# Reshaping a minibinder against a DeoR family regulator

A phenylalanine on a loop marks the binding site on this target, a DeoR family transcriptional regulator from Bacillota, possibly represented here by a single domain. The binder has 63 residues and meets it with two helices. All structures and binding effects below are computational predictions, with no experimental measurement behind them.

Target sequence: QDPTMVEKSSKHNQINQHIANYAASVVEQGDCIYLDAGSTTFEMIPFLINKDVTVVTNGLMHIEALVENNIRAYLLGGMMKSRTKALIGAMAQESMQKYRFDKCFLGANGVHEQLGFTTPDPEEALLKQMALTLANEGYFLIDESKFSEVAFAKIANVEDANIITNHLEIDLEKYKKQTNVIEADKQ

Starting binder: SEEAEKQFERDSRMFVDFIGEKLEELENLSEEDTFGRSYVLQLITTTIEGFALYVKVYLEENQ

The two are predicted to dock like this:
Amino acid sequence: QDPTMVEKSSKHNQINQHIANYAASVVEQGDCIYLDAGSTTFEMIPFLINKDVTVVTNGLMHIEALVENNIRAYLLGGMMKSRTKALIGAMAQESMQKYRFDKCFLGANGVHEQLGFTTPDPEEALLKQMALTLANEGYFLIDESKFSEVAFAKIANVEDANIITNHLEIDLEKYKKQTNVIEADKQ
Amino acid sequence: SEEAEKQFERDSRMFVDFIGEKLEELENLSEEDTFGRSYVLQLITTTIEGFALYVKVYLEENQ
Repeated sequence: QDPTMVEKSSKHNQINQHIANYAASVVEQGDCIYLDAGSTTFEMIPFLINKDVTVVTNGLMHIEALVENNIRAYLLGGMMKSRTKALIGAMAQESMQKYRFDKCFLGANGVHEQLGFTTPDPEEALLKQMALTLANEGYFLIDESKFSEVAFAKIANVEDANIITNHLEIDLEKYKKQTNVIEADKQ
Repeated sequence: SEEAEKQFERDSRMFVDFIGEKLEELENLSEEDTFGRSYVLQLITTTIEGFALYVKVYLEENQ
């Protein structure tokens, strides 16, 4: 077992927890929120206890964790994508459009200064885009590995949502000119 | 650069394949399935919009 690989995995868990903790702190008492299927949004769930929130999600693991923590939750309809354990497709979109959110929390596989937020699967991208339009405030939970990365399907422009990230040594000015970029470690 | 050009060719092929797949799905949907057809058309439209921007950025950076 390579200690470097174990150390790298542990560091990513800490980064995700810092981002998730800050993202949960943005949620106000009584909010209705959307949680996108993803590891960082999953880490938010323990921090939502006692906020009297209502959560809508397309994540199989998310709904299980929300129920276990006695958080009021709704699961979208749709087709289960087994690799990501996310509900997608026409019926996911139809069920989502019946909601309005105070806030939504989304993942992406890349954010690029000109190409925006992207993810590999166009069906996941479309659902994320809809969530963003249905929310009063949108947040992408982005760790350092995602900046300047581009995946096949576009979700949204940089200016369309806030970014919550960890502290980075790279220059984020190109993103800060377009939207609010929050470094969770400094909060 | 040659790496950027090869990546563009791969991404363009992926785009063409995806659109072709979705047009085939659209042809196979019943005309009465307006909900399913609307979803597939939305998917095609958003993918085209994203790829058009990708092409624009590529051309600006590789002229």

Each step makes one replacement in the reference, the best design so far, and is compared with it.

## Step 1. Binder Leu43

Methionine goes in place of Leu43, which rests against the target's Pro122, Glu123 and Leu126 from helix 2. The mutant's predicted binding is diminished, and the reference stays.

Met43 keeps those partners, but contacts shift elsewhere. The binder's Phe18 trades target Phe152 for Glu123, its Phe51 reaches Phe152, its Lys22 forms a salt bridge with Glu123, and its Glu61 loses a hydrogen bond to target Gln114. Branched leucine may fit more snugly than flexible methionine.

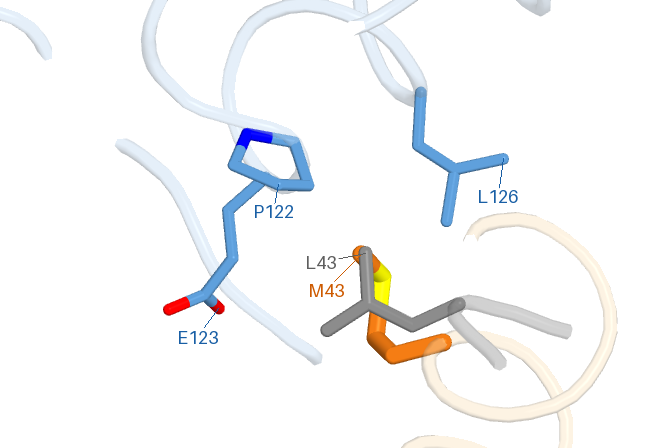
Methionine (orange) in place of binder Leu43 (gray), with target Pro122, Glu123 and Leu126 (blue). Only one of the repeated predictions is pictured each time, with dashes for its possible hydrogen bonds; the discussion ignores those that don't recur across predictions.

## Step 2. Binder Met14

Leucine goes in place of Met14, a helix 1 residue lying against target Phe152. For predicted binding, the replacement is neutral, and it is not kept.

Leu14 touches the same ring, so this contact apparently does not need methionine.

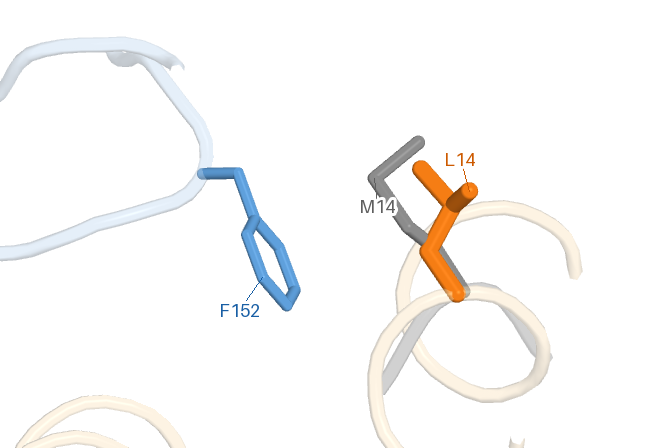
Leucine in place of Met14, beside target Phe152.

## Step 3. Binder Phe15

Methionine goes in place of Phe15, another helix 1 neighbor of target Phe152. It greatly weakens modelled binding and is dropped.

Met15 still reaches Phe152, while the binder's Glu61 loses its bond to target Gln114. A flexible chain is probably a poor substitute for a broad ring against an aromatic partner.

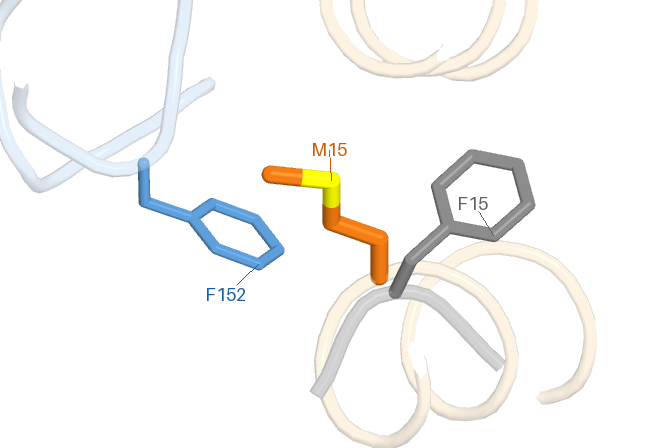
Methionine in place of Phe15, beside target Phe152.

## Step 4. Binder Met14

Lysine goes in place of Met14, next to target Phe152. Against the reference, predicted binding is about equivalent, so methionine stays.

Lys14 maintains the contact, though binder Glu61 again loses its hydrogen bond. Tolerance of a charge suggests a partly exposed position.

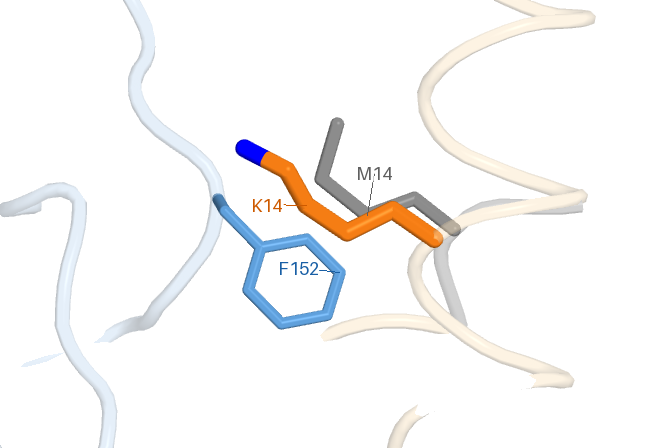
Lysine in place of Met14, beside target Phe152.

## Step 5. Binder Leu53

Valine goes in place of Leu53, which leans on target Leu115 from helix 2. In silico, this should lower affinity, and the reference stands.

Val53 only grazes the target's Gln114, Leu115 and Lys154. One carbon shorter, it seems unable to sustain the hydrophobic contact.

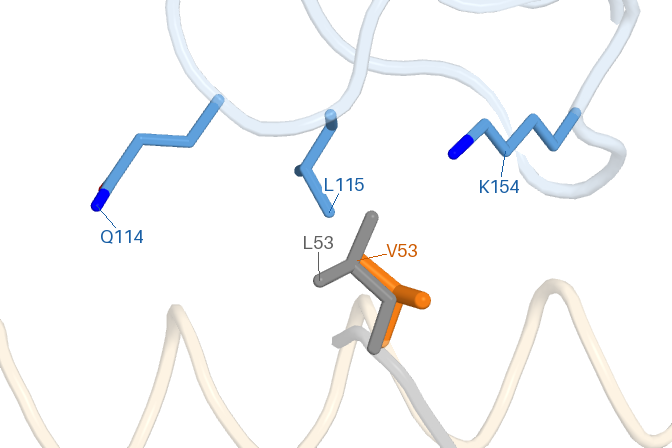
Valine in place of Leu53, with target Gln114, Leu115 and Lys154.

## Step 6. Binder Phe15

Tyrosine goes in place of Phe15, whose ring meets target Phe152. On this prediction, binding would be weaker, so phenylalanine remains.

Tyr15 retains the contact and adds a hydrogen bond to the Phe152 backbone. However, binder Tyr54 leaves target Leu115, and binder Glu61 loses its bond to Gln114. Accommodating the hydroxyl may cost more than the new bond repays.

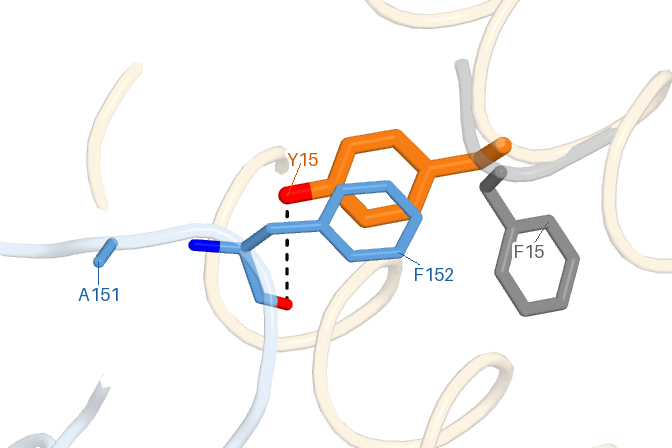
Tyrosine in place of Phe15, with target Ala151 and Phe152.

## Step 7. Binder Phe18

Methionine goes in place of Phe18, which spans the target's Pro122 and Phe152 from helix 1. The mutant's computed binding is sharply diminished, and it is discarded.

No reliable bound arrangement emerges. Proline often stacks against aromatic rings, and methionine's lack of one may be the problem.

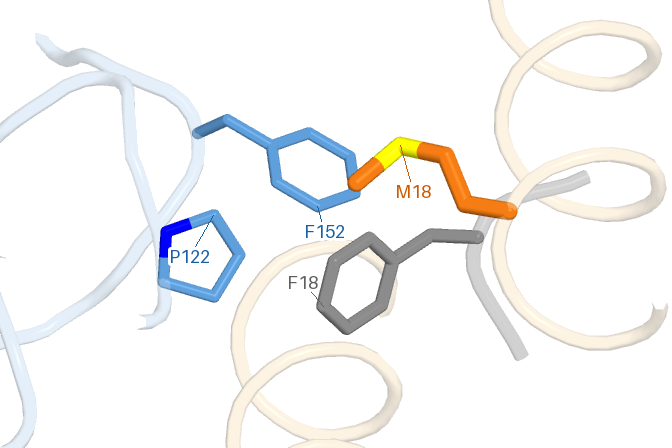
Methionine in place of Phe18, with target Pro122 and Phe152.

## Step 8. Binder Leu43

Arginine goes in place of Leu43, amid the target's Pro122, Glu123 and Leu126. For predicted binding, this is highly detrimental, and leucine stays.

The binder can no longer be placed with confidence. Despite the nearby glutamate, a long, charged side chain probably fits badly in a space suited to leucine.

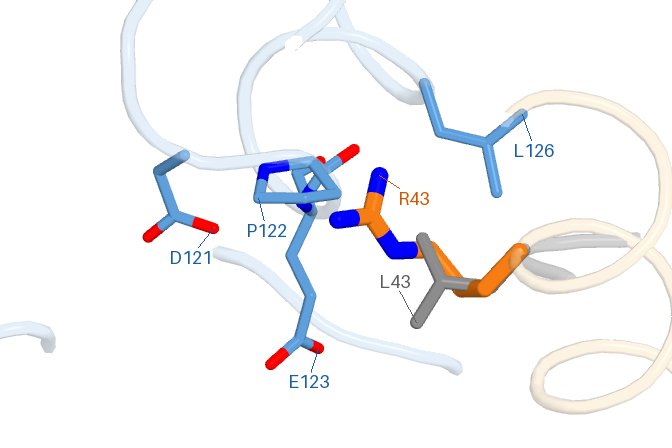
Arginine in place of Leu43, laid onto the reference's pose, with target Asp121, Pro122, Glu123 and Leu126.

## Step 9. Binder Met14

Asparagine goes in place of Met14, alongside target Phe152. It leaves predicted binding essentially unchanged and is not adopted.

Asn14 still touches the ring. Binder Lys22 gains a salt bridge with target Glu123, and binder Tyr54 reaches Val150, without evident benefit. Position 14 appears indifferent to polarity.

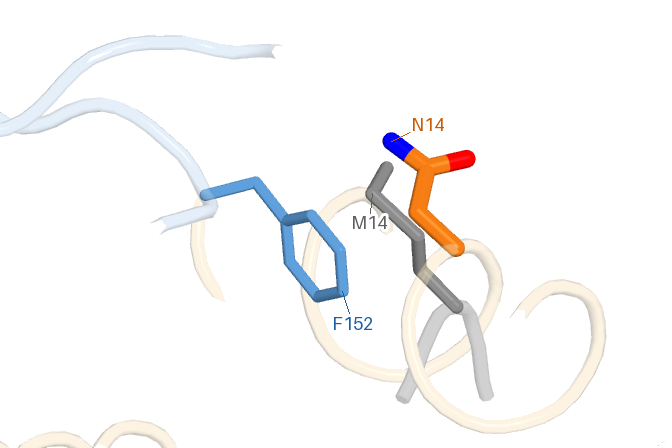
Asparagine in place of Met14, beside target Phe152.

## Step 10. Binder Phe35

Leucine goes in place of Phe35, which covers the target's helical Ala90, Met91 and Glu94 from helix 2. Against the reference, predicted binding is better, and this design becomes the new reference.

Leu35 keeps Ala90 and Glu94 but releases Met91, and binder Glu61 loses its bond to Gln114. These losses do not explain the gain; perhaps the smaller side chain sits more easily against the helix.

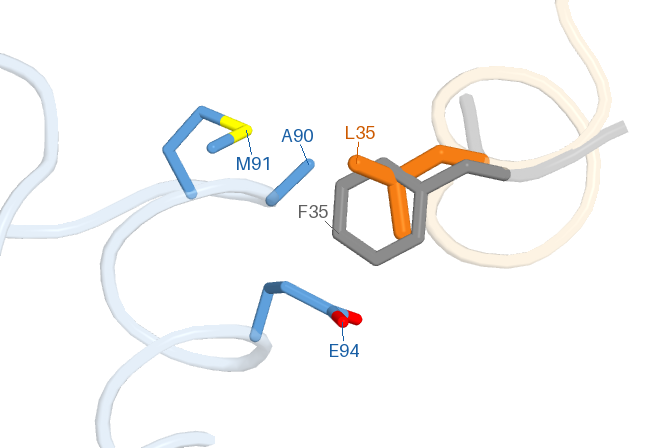
Leucine in place of Phe35, with target Ala90, Met91 and Glu94.

## Step 11. Binder Tyr39

Aspartate goes in place of Tyr39, a helix 2 residue that contacts the target's Gly89, Ala90, Gln93, Glu123 and Leu126 and hydrogen-bonds to Glu123. In silico, this should lower affinity severely, so tyrosine stays.

The modelled complex becomes uncertain. Aspartate is likely too short to fill the space, and its charge may repel Glu123.

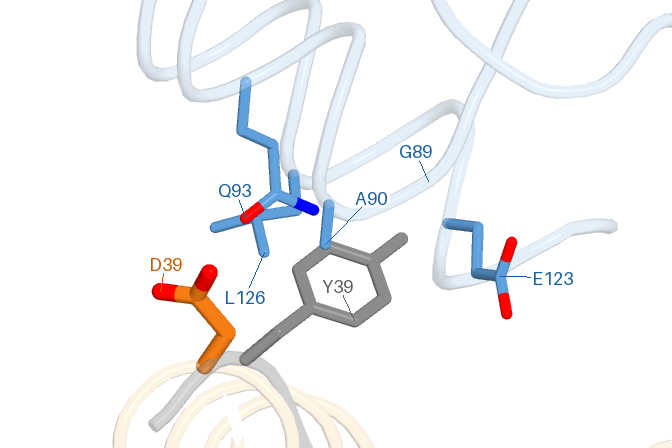
Aspartate in place of Tyr39, with target Gly89, Ala90, Gln93, Glu123 and Leu126.

## Step 12. Binder Phe18

Proline goes in place of Phe18, the ring touching target Pro122 and Phe152. On this prediction, binding would be far weaker, and the replacement is rejected.

No dependable binding position is found. Proline removes the aromatic surface and may also distort helix 1, since it lacks a backbone amide hydrogen.

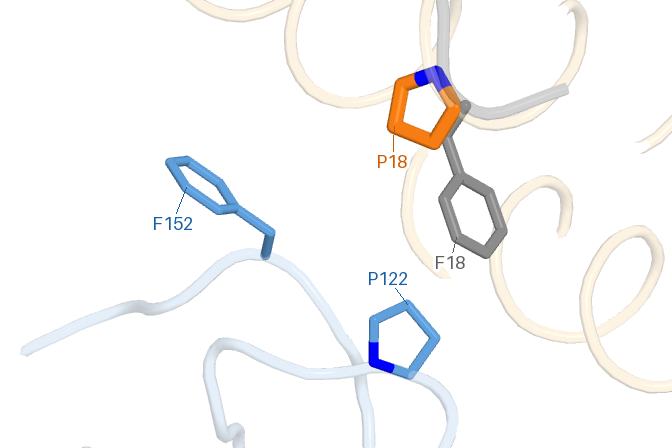
Proline in place of Phe18, with target Pro122 and Phe152.

## Step 13. Binder Phe18

Tyrosine goes in place of Phe18, again at target Pro122 and Phe152. The mutant's predicted binding is enhanced, and Tyr18 joins Leu35 in the reference.

Tyr18 keeps both partners, consistent with a need for an aromatic ring. Its hydroxyl shows no hydrogen bond to the target, so the contacts leave the improvement unexplained.

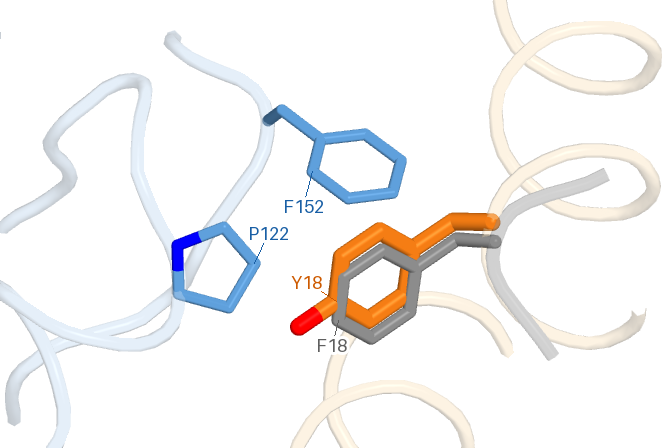
Tyrosine in place of Phe18, with target Pro122 and Phe152.

## Step 14. Binder Leu43

Alanine goes in place of Leu43, which fills the space by target Pro122, Glu123 and Leu126. For modelled binding, this is very detrimental, and it is set aside.

The binder's placement becomes unreliable, plausibly because alanine leaves a cavity. Together with methionine and arginine, this suggests that both shape and hydrophobicity matter here.

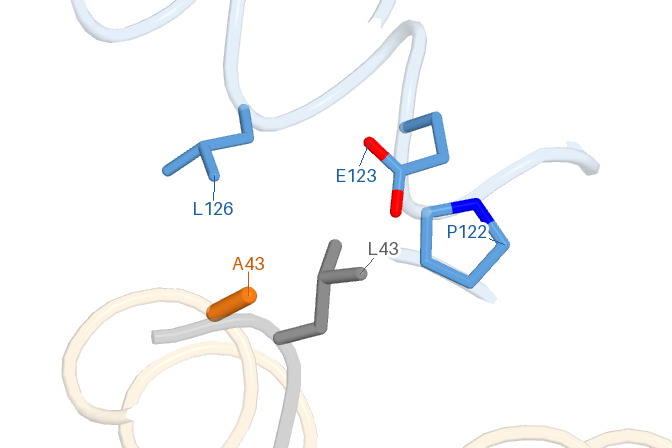
Alanine in place of Leu43, with target Pro122, Glu123 and Leu126.

## Step 15. Binder Asp11

Phenylalanine goes in place of Asp11, a helix 1 residue with no consistent target contact. It strengthens predicted binding and is carried into the reference.

Phe11 lies against the target's Val150, Ala151 and Phe152. Binder Phe15 regains a Phe152 contact that had lapsed along the way, Tyr54 reaches Val150, and Tyr18 gives up Phe152. The gain probably comes from covering a nonpolar loop that aspartate left unused.

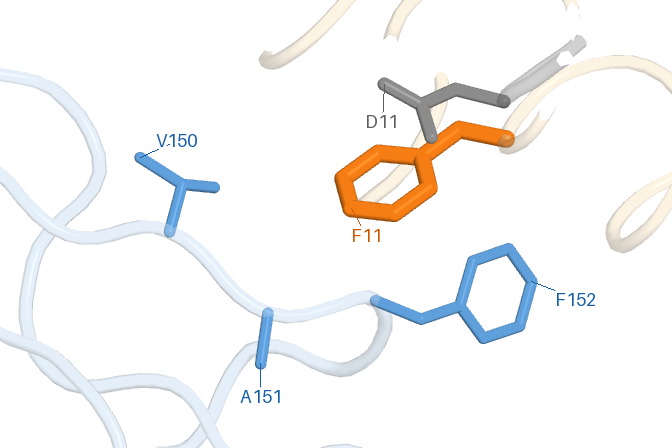
Phenylalanine in place of Asp11, with target Val150, Ala151 and Phe152.

## Step 16. Binder Tyr39

Lysine goes in place of Tyr39, which touches target Gly89, Ala90, Gln93 and Leu126 and hydrogen-bonds to Glu123. Against the reference, predicted binding is far worse, so tyrosine is retained.

Lys39 holds only Ala90 and Gln93, forming no salt bridge with Glu123. Binder Leu35 loses Ala90, and binder Gln42 loses its hydrogen bond to Gln93. Neither charge substitutes for tyrosine, suggesting that its ring and hydroxyl are what this spot needs.

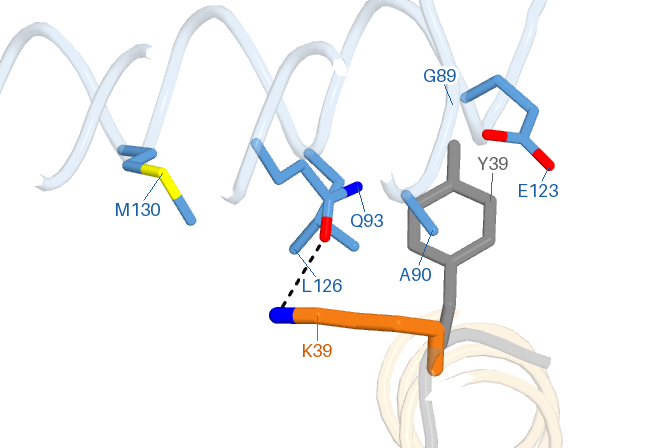
Lysine in place of Tyr39, with target Gly89, Ala90, Gln93, Glu123, Leu126 and Met130.

## Step 17. Binder Glu61

Aspartate goes in place of Glu61, which now only brushes target His112 and Gln114 from the end of helix 2. In silico, this should not appreciably alter affinity, and the reference stands.

Asp61 makes no lasting contact. There was apparently little to lose by shortening this side chain.

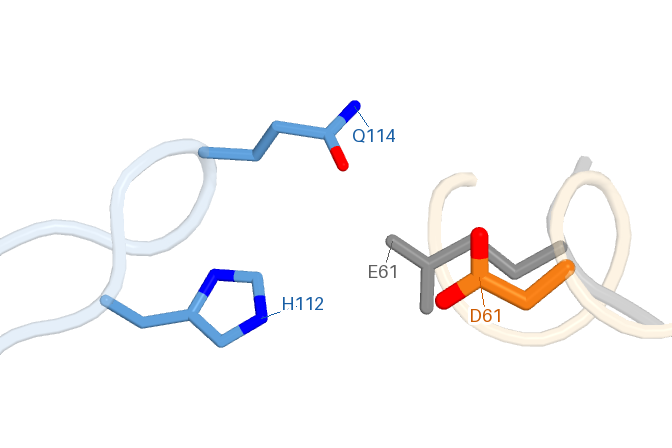
Aspartate in place of Glu61, with target His112 and Gln114.

## The final design

The best design is the reference from step 15, carrying Phe11, Tyr18 and Leu35. Its predicted binding is far better than the starting binder's, and its interface is modelled with confidence.

Final binder: SEEAEKQFERFSRMFVDYIGEKLEELENLSEEDTLGRSYVLQLITTTIEGFALYVKVYLEENQ

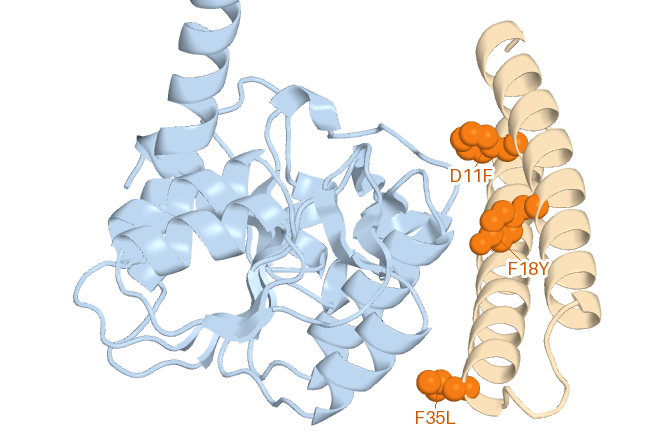
The final complex, with the target pale blue, the binder pale orange and the side chains that differ from the start as orange spheres.

## What this target wants

At the target's Val150–Phe152 loop, the predictions favor phenylalanine at binder positions 11 and 15. Neighboring position 14 accepts nonpolar, polar or positively charged side chains. Against target Pro122, they favor an aromatic ring at binder position 18, preferably tyrosine.

Along helix 2, they favor Tyr39 hydrogen-bonded to target Glu123, Leu43 against Pro122, Glu123 and Leu126, and leucine over phenylalanine at position 35, beside Ala90 and Glu94. Leu53 supplies the reach to target Leu115, while position 61 seems to matter little. Binder Gln42, Thr47, Tyr54 and Val57 also contact the target, but their preferences are untested.

The predictions argue against losing the rings at 15, 18 or 39, adding a hydroxyl at 15, placing charges at 39 or 43, and shortening the leucines at 43 or 53. Even methionine falls short at 43. An extra hydrogen bond or salt bridge is no guarantee of stronger predicted binding, and well-fitted aromatic and leucine side chains appear to count for more.